# Designing a minibinder against a GIY-YIG domain protein

The target is a protein containing a GIY-YIG catalytic domain, a fold found in many DNA-cutting enzymes.

Target sequence: MERVIYVGDAKDVIKRILTNHCRGNVEGSAFRKHVAESMGYKIKTTYRSSGSKKVRIDHPNPSEAEKKITAYIRSGKWKYVICDSYEEAHDFQWYVIERLKPLLNKDCKAWNSKNFQRCQILLNQLESSKALDCEQLKNALSGPGVYVFYHTENLNYLGDK

The starting design is a 63-residue minibinder: MPAALSEREREEAMEQMFAIGLRRYGDSFEPGSADYDEMQRLIDAYKDVNDFDPAAFEAWLNS

Predicted complex (target, then binder):
């Protein structure tokens, strides 16, 4: 049985999924960070000489931990919808989080969409779309929008951690 | 030096840097590859990460 694991928005949905989630690291992807924590990894923040934050898995071999996260993500499926603008996508993301109650989205805010009918249309499009894996997404047309990640394997996640 | 990036802003900057890496190195570009490790070292050396401009970053890589 597939579970709704994560919902996100992006200015370029396919780029965000393929670059940050399917092959990135925990610094580039809050989604990957939540998956890592659900697997029992700890997150370490240090600072570069420039003063920017450097975020890594706190593990003797962080690259091996990132590979396990990548394998989990690449074995799941995605649905997405392209919105008319990033502003619409960002608003619609909150509507989707409220309705789908994804496992890993911790920030649950009261939904205040200005265009409820538009959100209903977009959700119908999202839910009726074909679920695709990372390989199938390589050829998809992109744009600003909202995406949903599904997986059959439960991360053994028990709520607010 | 500008203020530190929010988590979302850092994700967006990293998205652009890694997209450049994917374009330069191809499908082998992922954590654990030598090319990915090299890009991480270059990002660590890039002083303008907190005021990120993709075109300036790519120009710096090519210099």
């Amino acid at each position: 049985m597939e579970r709704v694991i994560y919902v996100g928005d992006a200015k370029d949905v396919i780029k965000r999924i393929l670059t940050n989630h399917c092959r990135g690291n925990v610094e580039g992807s809050a989604f990957r960070k939540h998956v890592a924590e659900s697997m029992g990894y700890k997150i370490k923040t240090t600072y570069r000489s420039s003063g920017s934050k450097k975020v890594r898995i706190d593990h003797p071999n962080p690259s091996e931990a990132e590979k396990k996260i990548t394998a989990y993500i690449r074995s799941g499926k995605w649905k997405y919808v392209i919105c008319d603008s990033y502003e619409e996508a960002h608003d619609f993301q909150w509507y989707v989080i409220e309705r789908l109650k994804p496992l890993l989205n911790k920030d649950c805010k009261a939904w205040n969409s200005k265009n409820f009918q538009r959100c209903q249309i977009l959700l119908n499009q999202l839910e009726s779309s074909k679920a695709l894996d990372c390989e199938q997404l390589k050829n998809a047309l992109s744009g600003p929008g909202v995406y949903v990640f599904y997986h059959t394997e439960n991360l053994n996640y028990l709520g607010d951690k | 030096m500008p203020a530190a990036l929010s988590e979302r802003e850092r994700e967006e900057a990293m998205e652009q840097m890694f997209a450049i890496g994917l374009r330069r190195y191809g499908d082998s570009f992922e954590p654990g590859s030598a090319d990915y490790d090299e890009m991480q070292r270059l990002i660590d050396a890039y002083k303008d990460v907190n005021d990120f401009d993709p075109a300036a970053f790519e120009a710096w890589l090519n210099s």

The site on the target is rich in positive charge. It includes a helical stretch from Lys15 to Arg23, the loop from Gly24 to Ser29, strand residues Arg48, Lys54 and Arg56, and a helical face running from Ser63 to Arg74. The binder meets it with two helices and the loop between them.

All structures here are computed, so read every effect on binding as a prediction rather than a measurement. Each step makes one or more replacements in the binder and is compared with the best design so far.

## Step 1: Glu15Gln

What is the expected binding outcome of Glu15Gln?

Prediction: Probably improved binding. In the binder's first helix, Glu15 lies against target Lys15, Arg16 and Asn20, forming a salt bridge with Arg16. Gln15 gives up that bridge, but donates or accepts a hydrogen bond with Asn20 and also touches target Thr19. Meanwhile, binder Glu12 switches its salt bridge from target Lys11 to Arg16. A neutral amide may suit this spot because a neighboring acid can take over the charge pairing. Gln15 is carried forward.

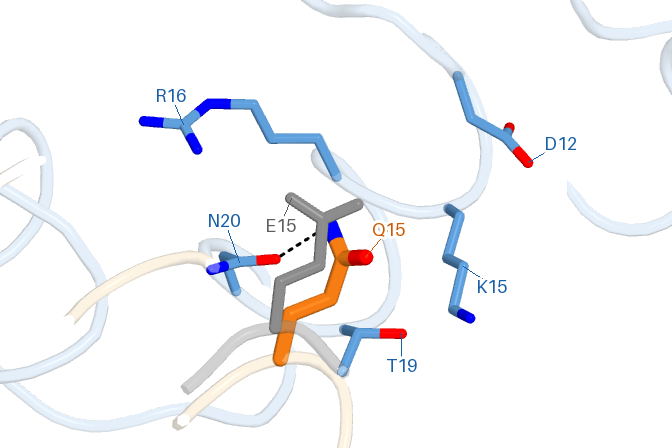
Glu15Gln, with the old side chain in gray, the new one in orange, and target residues including Lys15, Arg16, Thr19 and Asn20 in blue. The close-ups each come from a single predicted structure, whose polar contacts are dashed; only those that persist from model to model count as bonds in the text.

## Step 2: Tyr36Phe + Lys47Leu

Quick check on Tyr36Phe + Lys47Leu: gain, loss, or wash?

Prediction: Gain. Both positions are in the second helix. Tyr36 hydrogen-bonds to the backbone of target Gly24, while Phe36, lacking the hydroxyl, rests against Gly24 and Asn25. Lys47 only grazes target Ser50, whereas Leu47 lies against target Arg48 and makes a backbone hydrogen bond to Ser50. Removing a positive charge near an arginine could help, as could the ring's new fit, but the credit cannot be divided. Both replacements are kept.

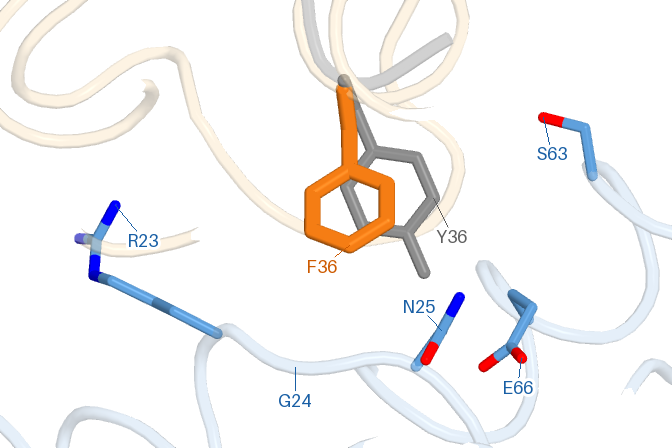
Tyr36Phe beside target Arg23, Gly24 and Asn25.

## Step 3: Gln40Phe

Does Gln40Phe bring about stronger binding than that of the best design so far?

Prediction: No, binding weakens sharply. Gln40, in the second helix, hydrogen-bonds to target Asn25 and touches Arg56. Phe40 instead meets target Arg23 and Gly24, and binder Leu22 and Pro31 lose their respective contacts with those residues. The ring cannot replace the amide's hydrogen bond and may crowd its neighbors. Gln40 stays.

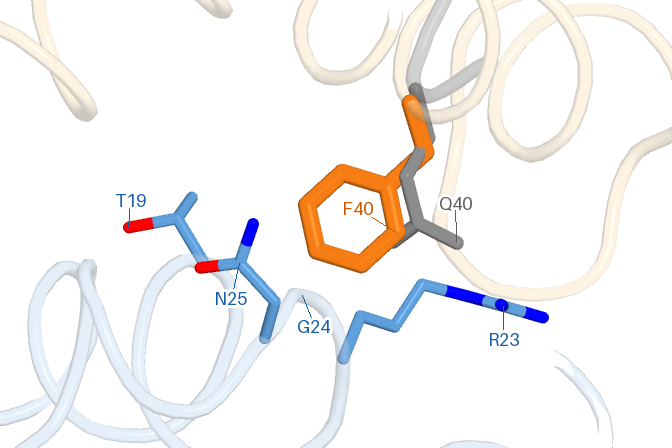
Gln40Phe near target Arg23, Gly24 and Asn25, with the old binder laid onto the new pose.

## Step 4: Leu22Arg

What consequence does Leu22Arg have for target engagement?

Prediction: Probably little or no change. Leu22, in the first helix, leans on target Arg23. Arg22 keeps that contact and reaches target Thr19, but brings its positive charge close to Arg23. Added contact and repulsion may roughly cancel. Leu22 is retained.

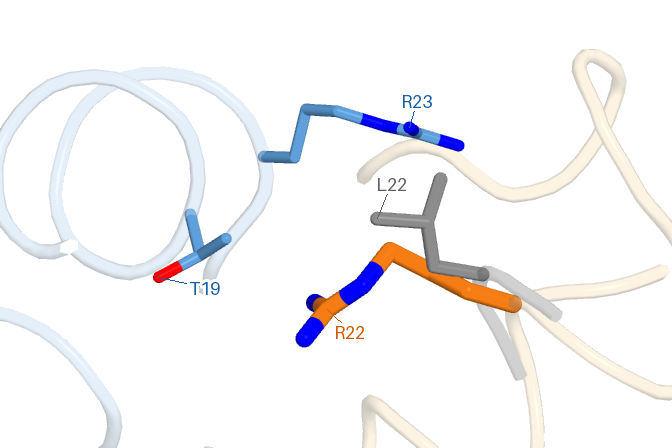
Leu22Arg beside target Thr19 and Arg23.

## Step 5: Glu11Arg

What is the expected binding outcome of Glu11Arg?

Prediction: Probably much diminished binding. Glu11, in the first helix, forms a salt bridge with target Arg16, nestles against Gly28, Ser29 and Ala30, and hydrogen-bonds to the Ala30 backbone. With Arg11, the binder has no reliably modeled position on the target. A longer, positive side chain is likely a poor match for a niche that accommodates a carboxylate. Glu11 stays.

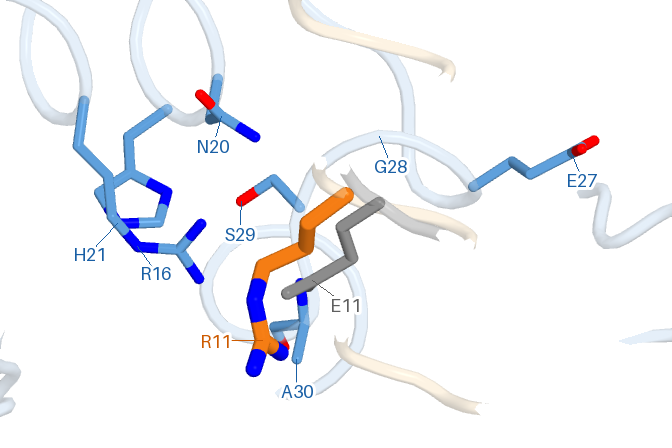
Glu11Arg near target Arg16, Gly28, Ser29 and Ala30, with the variant laid onto the earlier design's pose.

## Step 6: Pro31Ala

Is Pro31Ala a gain, a loss, or a wash?

Prediction: Gain. In the binder's loop, Pro31 touches target Arg23, Gly24, Arg32 and Glu66. Ala31 touches target Asn25 and Glu66, and its backbone hydrogen-bonds with Thr70 and the Arg23 backbone. Binder Glu30 also settles against target Arg23 and Thr70. Unlike proline, alanine has a backbone NH to donate, which together with its small size may let the loop seat better. Ala31 is carried forward.

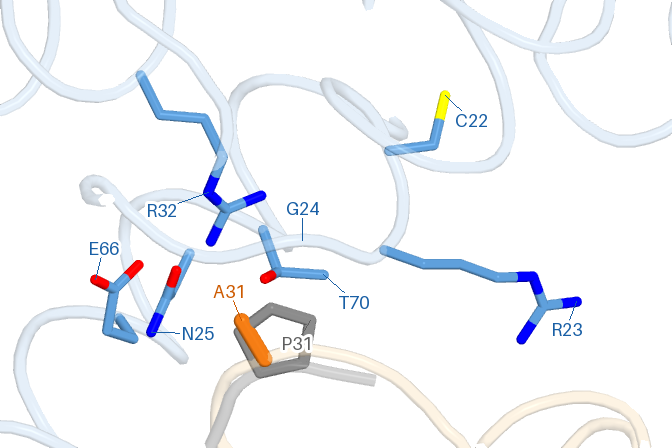
Pro31Ala among target Arg23, Asn25, Glu66 and Thr70.

## Step 7: Glu11Gln

Does Glu11Gln bind more strongly than the best design so far?

Prediction: No, binding becomes far weaker. Gln11 keeps the backbone hydrogen bond to target Asn20, but loses Glu11's salt bridge with Arg16 and its hold on Gly28 through Ala30. Binder Glu7 also loses its bridge to target Lys33. Since glutamine is nearly the same size as glutamate, this result and the arginine result point to the negative charge as essential. Glu11 is retained.

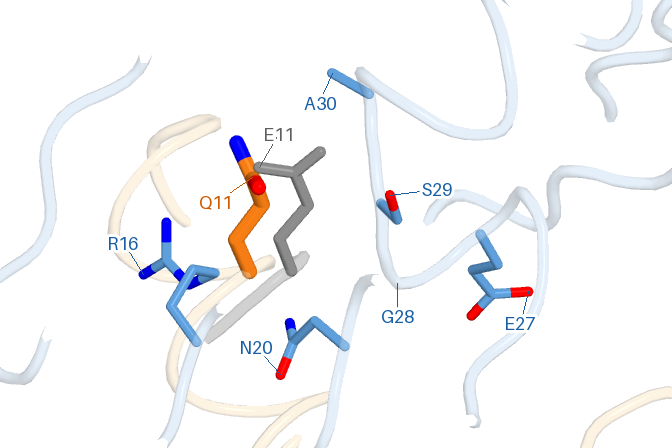
Glu11Gln near target Arg16, Asn20 and Ala30.

## Step 8: Glu30Pro

How does Glu30Pro affect target engagement?

Prediction: Probably much weaker engagement. Glu30, in the loop, lies against target Arg23 and Thr70 and forms a salt bridge with Arg74. Pro30 touches the same residues but has no charge to pair. Farther away, binder Glu11 and Gln15 lose their hydrogen bonds to target Asn20. Either the missing charge or a stiffened loop could be responsible. The replacement is dropped.

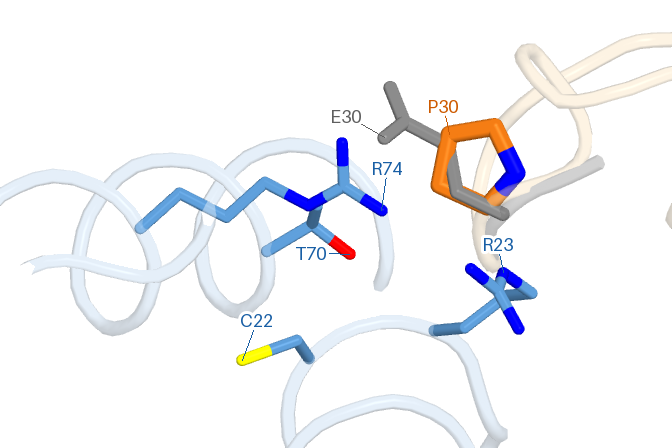
Glu30Pro beside target Arg23, Thr70 and Arg74.

## Step 9: Gly32His

What is the expected binding outcome of Gly32His?

Prediction: Probably greatly diminished binding. The backbone of loop residue Gly32 hydrogen-bonds to target Ser63. His32 trades this for contact with target Glu66 and Lys67 and a hydrogen bond to Thr70. Binder Leu22 and Asp27 lose a contact and a backbone hydrogen bond, respectively, with target Arg23. The added side chain may displace the loop, costing more than it supplies. Gly32 stays.

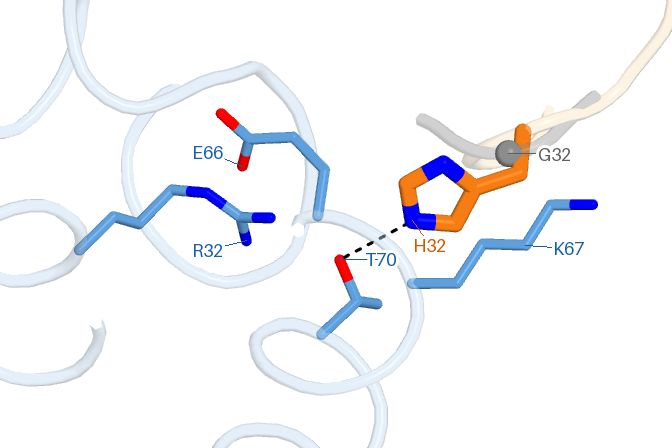
Gly32His near target Glu66, Lys67 and Thr70, with the old binder laid onto the new pose.

## Step 10: Met14His

Quick check on Met14His: gain, loss, or wash?

Prediction: A large loss. Met14, in the first helix, rests against target Glu27. His14 instead hydrogen-bonds to target Asn25 and touches Gly28. Binder Phe18 moves from target Gly24 and Gly28 toward Thr19 and Arg23, and binder Glu11 loses its close fit against target Ala30. The rigid, polar ring seems to disturb neighbors that flexible methionine accommodates. Met14 is retained.

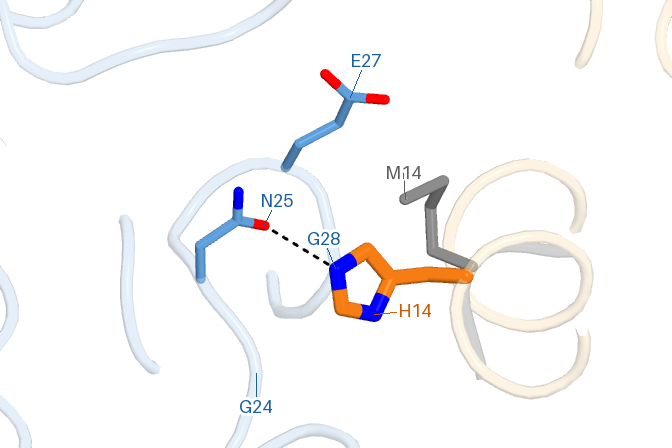
Met14His beside target Asn25, Glu27 and Gly28.

## Step 11: Glu11Arg + Phe36Met

Does Glu11Arg + Phe36Met strengthen binding relative to the best design so far?

Prediction: No, binding weakens greatly. The pair removes the first helix's acid beside target Arg16 and the second helix's ring against target Gly24 and Asn25. No dependable bound arrangement emerges. Glu11Arg alone has the same effect on an earlier design, so this says little about Met36. Neither replacement is kept.

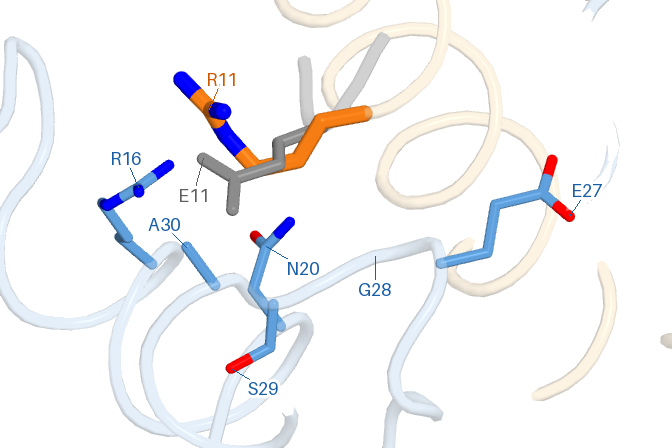
Glu11Arg near target Arg16, Asn20 and Ala30, with the variant laid onto the earlier design's pose.

## Step 12: Phe29Tyr + Gly32Leu

What consequence does Phe29Tyr + Gly32Leu have for target engagement?

Prediction: Probably far weaker engagement. The loop backbone hydrogen-bonds to target Arg23 at Phe29 and to target Ser63 at Gly32. Neither Tyr29 nor Leu32 keeps a stable contact with the target, and binder Gln15 loses its hydrogen bond to target Asn20. The loop may have changed shape, though the pair does not reveal which replacement is responsible. Both are dropped.

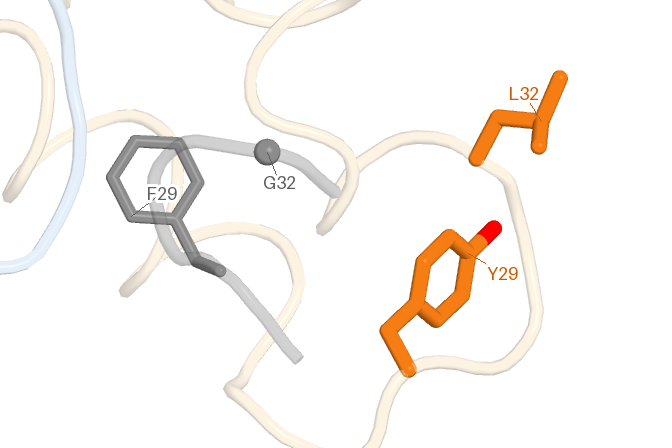
Phe29Tyr + Gly32Leu, with the old binder laid onto the new pose and no target residue close enough to draw.

## Step 13: Gly26Ser

What is the expected binding outcome of Gly26Ser?

Prediction: Probably much diminished binding. Gly26, in the loop, only brushes target Arg23, and Ser26 makes no lasting target contact. These contacts do not explain so large an effect. One possibility is that the turn needs backbone angles that glycine adopts more easily than other residues. Gly26 stays.

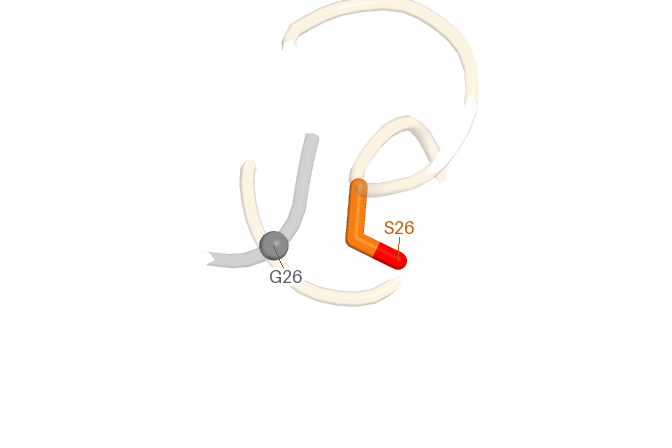
Gly26Ser, with the old binder laid onto the new pose and no target residue near enough to show.

## Step 14: Ala19Tyr

Is Ala19Tyr a gain, a loss, or a wash?

Prediction: Loss. Ala19, in the first helix, makes only glancing contact with target Thr19. The much larger Tyr19 reaches target Lys15. The contacts offer no clear reason for the decline, but extra reach at this edge does not appear to pay. Ala19 is retained.

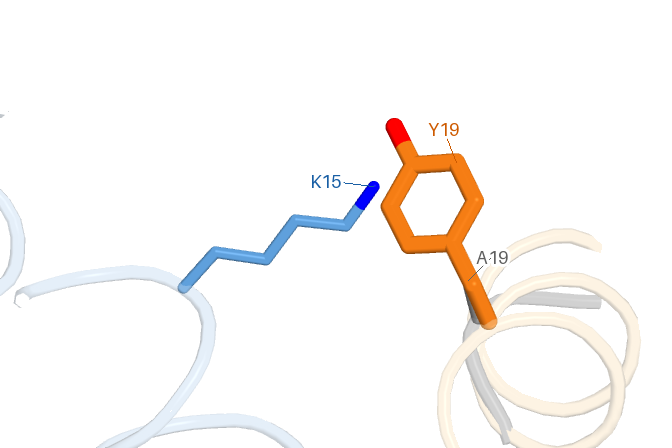
Ala19Tyr beside target Lys15.

## Step 15: Gly32Tyr

Does Gly32Tyr bring about stronger binding than that of the best design so far?

Prediction: No, binding weakens sharply. The loop's backbone hydrogen bond to target Ser63 disappears, and Tyr32 instead lies against target Arg23 and hydrogen-bonds to the Gly24 backbone. The binder shifts on the target, breaking the bridge between binder Glu7 and target Lys33. Together with the histidine and leucine variants, this suggests that a bulky side chain does not fit the loop's bound shape. Gly32 stays.

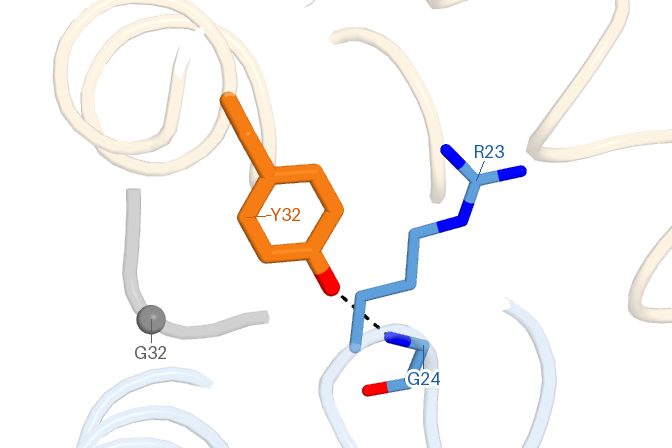
Gly32Tyr near target Arg23 and Gly24, with the old binder laid onto the new pose.

## Step 16: Gln15Glu

How does Gln15Glu affect target engagement?

Prediction: Probably weaker engagement. Restoring glutamate in the first helix recovers its salt bridge with target Arg16, but gives up the hydrogen bond to Asn20 and the contact with Thr19. Binder Arg8 also loses its salt bridge and hydrogen bond to target Asp9. This mirrors step 1 and supports the inference that the amide fits better here. Gln15 is retained.

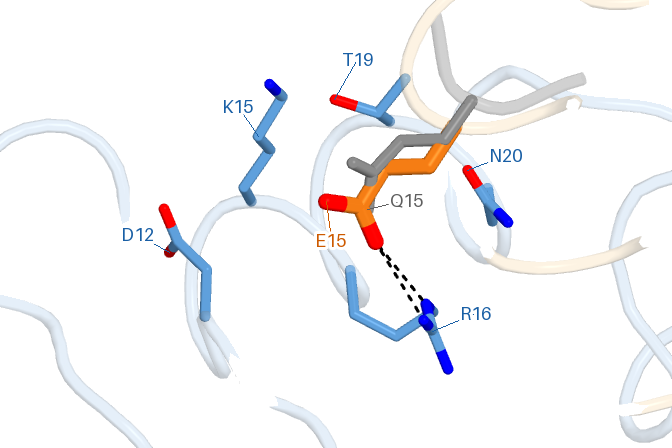
Gln15Glu among target Lys15, Arg16, Thr19 and Asn20.

## Step 17: Phe29Gln

What is the expected binding outcome of Phe29Gln?

Prediction: Probably greatly diminished binding. Phe29 holds target Arg23 through a backbone hydrogen bond, while Gln29 has no persistent target contact. Binder Glu7 and Arg10 also lose their hold on target Lys33 and Lys53, respectively. Because glutamine offers the same backbone groups, the phenyl ring may matter by supporting the loop from within the binder. The replacement is dropped.

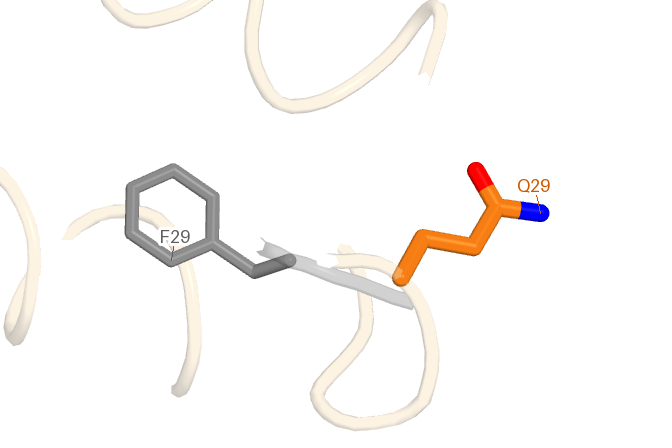
Phe29Gln, with the old binder laid onto the new pose and no target residue within drawing range.

## What does this target want from a binder?

The best design overall comes from step 6 and carries Glu15Gln + Tyr36Phe + Lys47Leu + Pro31Ala. It is predicted to bind far better than the starting design, with a confidently modeled interface.

Final sequence: MPAALSEREREEAMQQMFAIGLRRYGDSFEAGSADFDEMQRLIDAYLDVNDFDPAAFEAWLNS

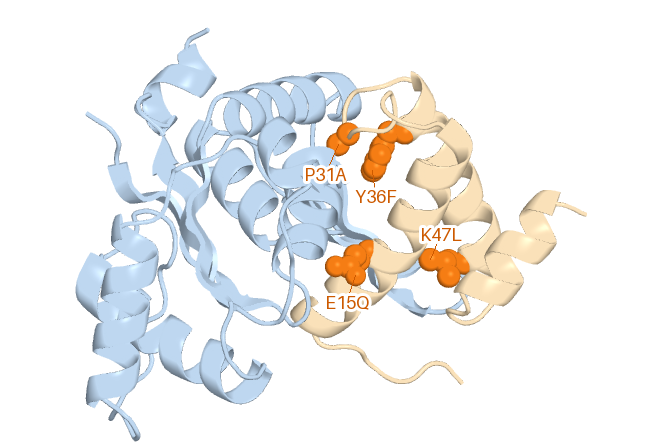
The final complex, with the target in pale blue, the binder in pale orange, and side chains that differ from the start as orange spheres.

In the binder's first helix, the predictions favor an acid at position 11, paired with target Arg16 and tucked against Gly28 through Ala30. They favor flexible methionine at 14, a neutral amide at 15 facing target Asn20, and a small residue at 19. Position 22 accepts either leucine or arginine.

In the loop, they favor residues that let the backbone bond to target Arg23, Ser63 and Thr70: glycine at 26 and 32, phenylalanine at 29 and alanine at 31. Binder Glu30 supplies an acid for target Arg74.

In the second helix, they favor polar Gln40 facing target Asn25, along with Phe36 and Leu47, whose benefit is seen only as a pair. Binder Asp44 forms salt bridges with target Arg48, Lys54 and Arg56, although no replacement tests it.

The predictions argue against removing or reversing the charge at 11, placing proline at 30 or 31, replacing the loop glycines or Phe29, and adding rings at 14, 19 or 40. A new side-chain contact tends to be a poor trade when it unsettles the contacts around it.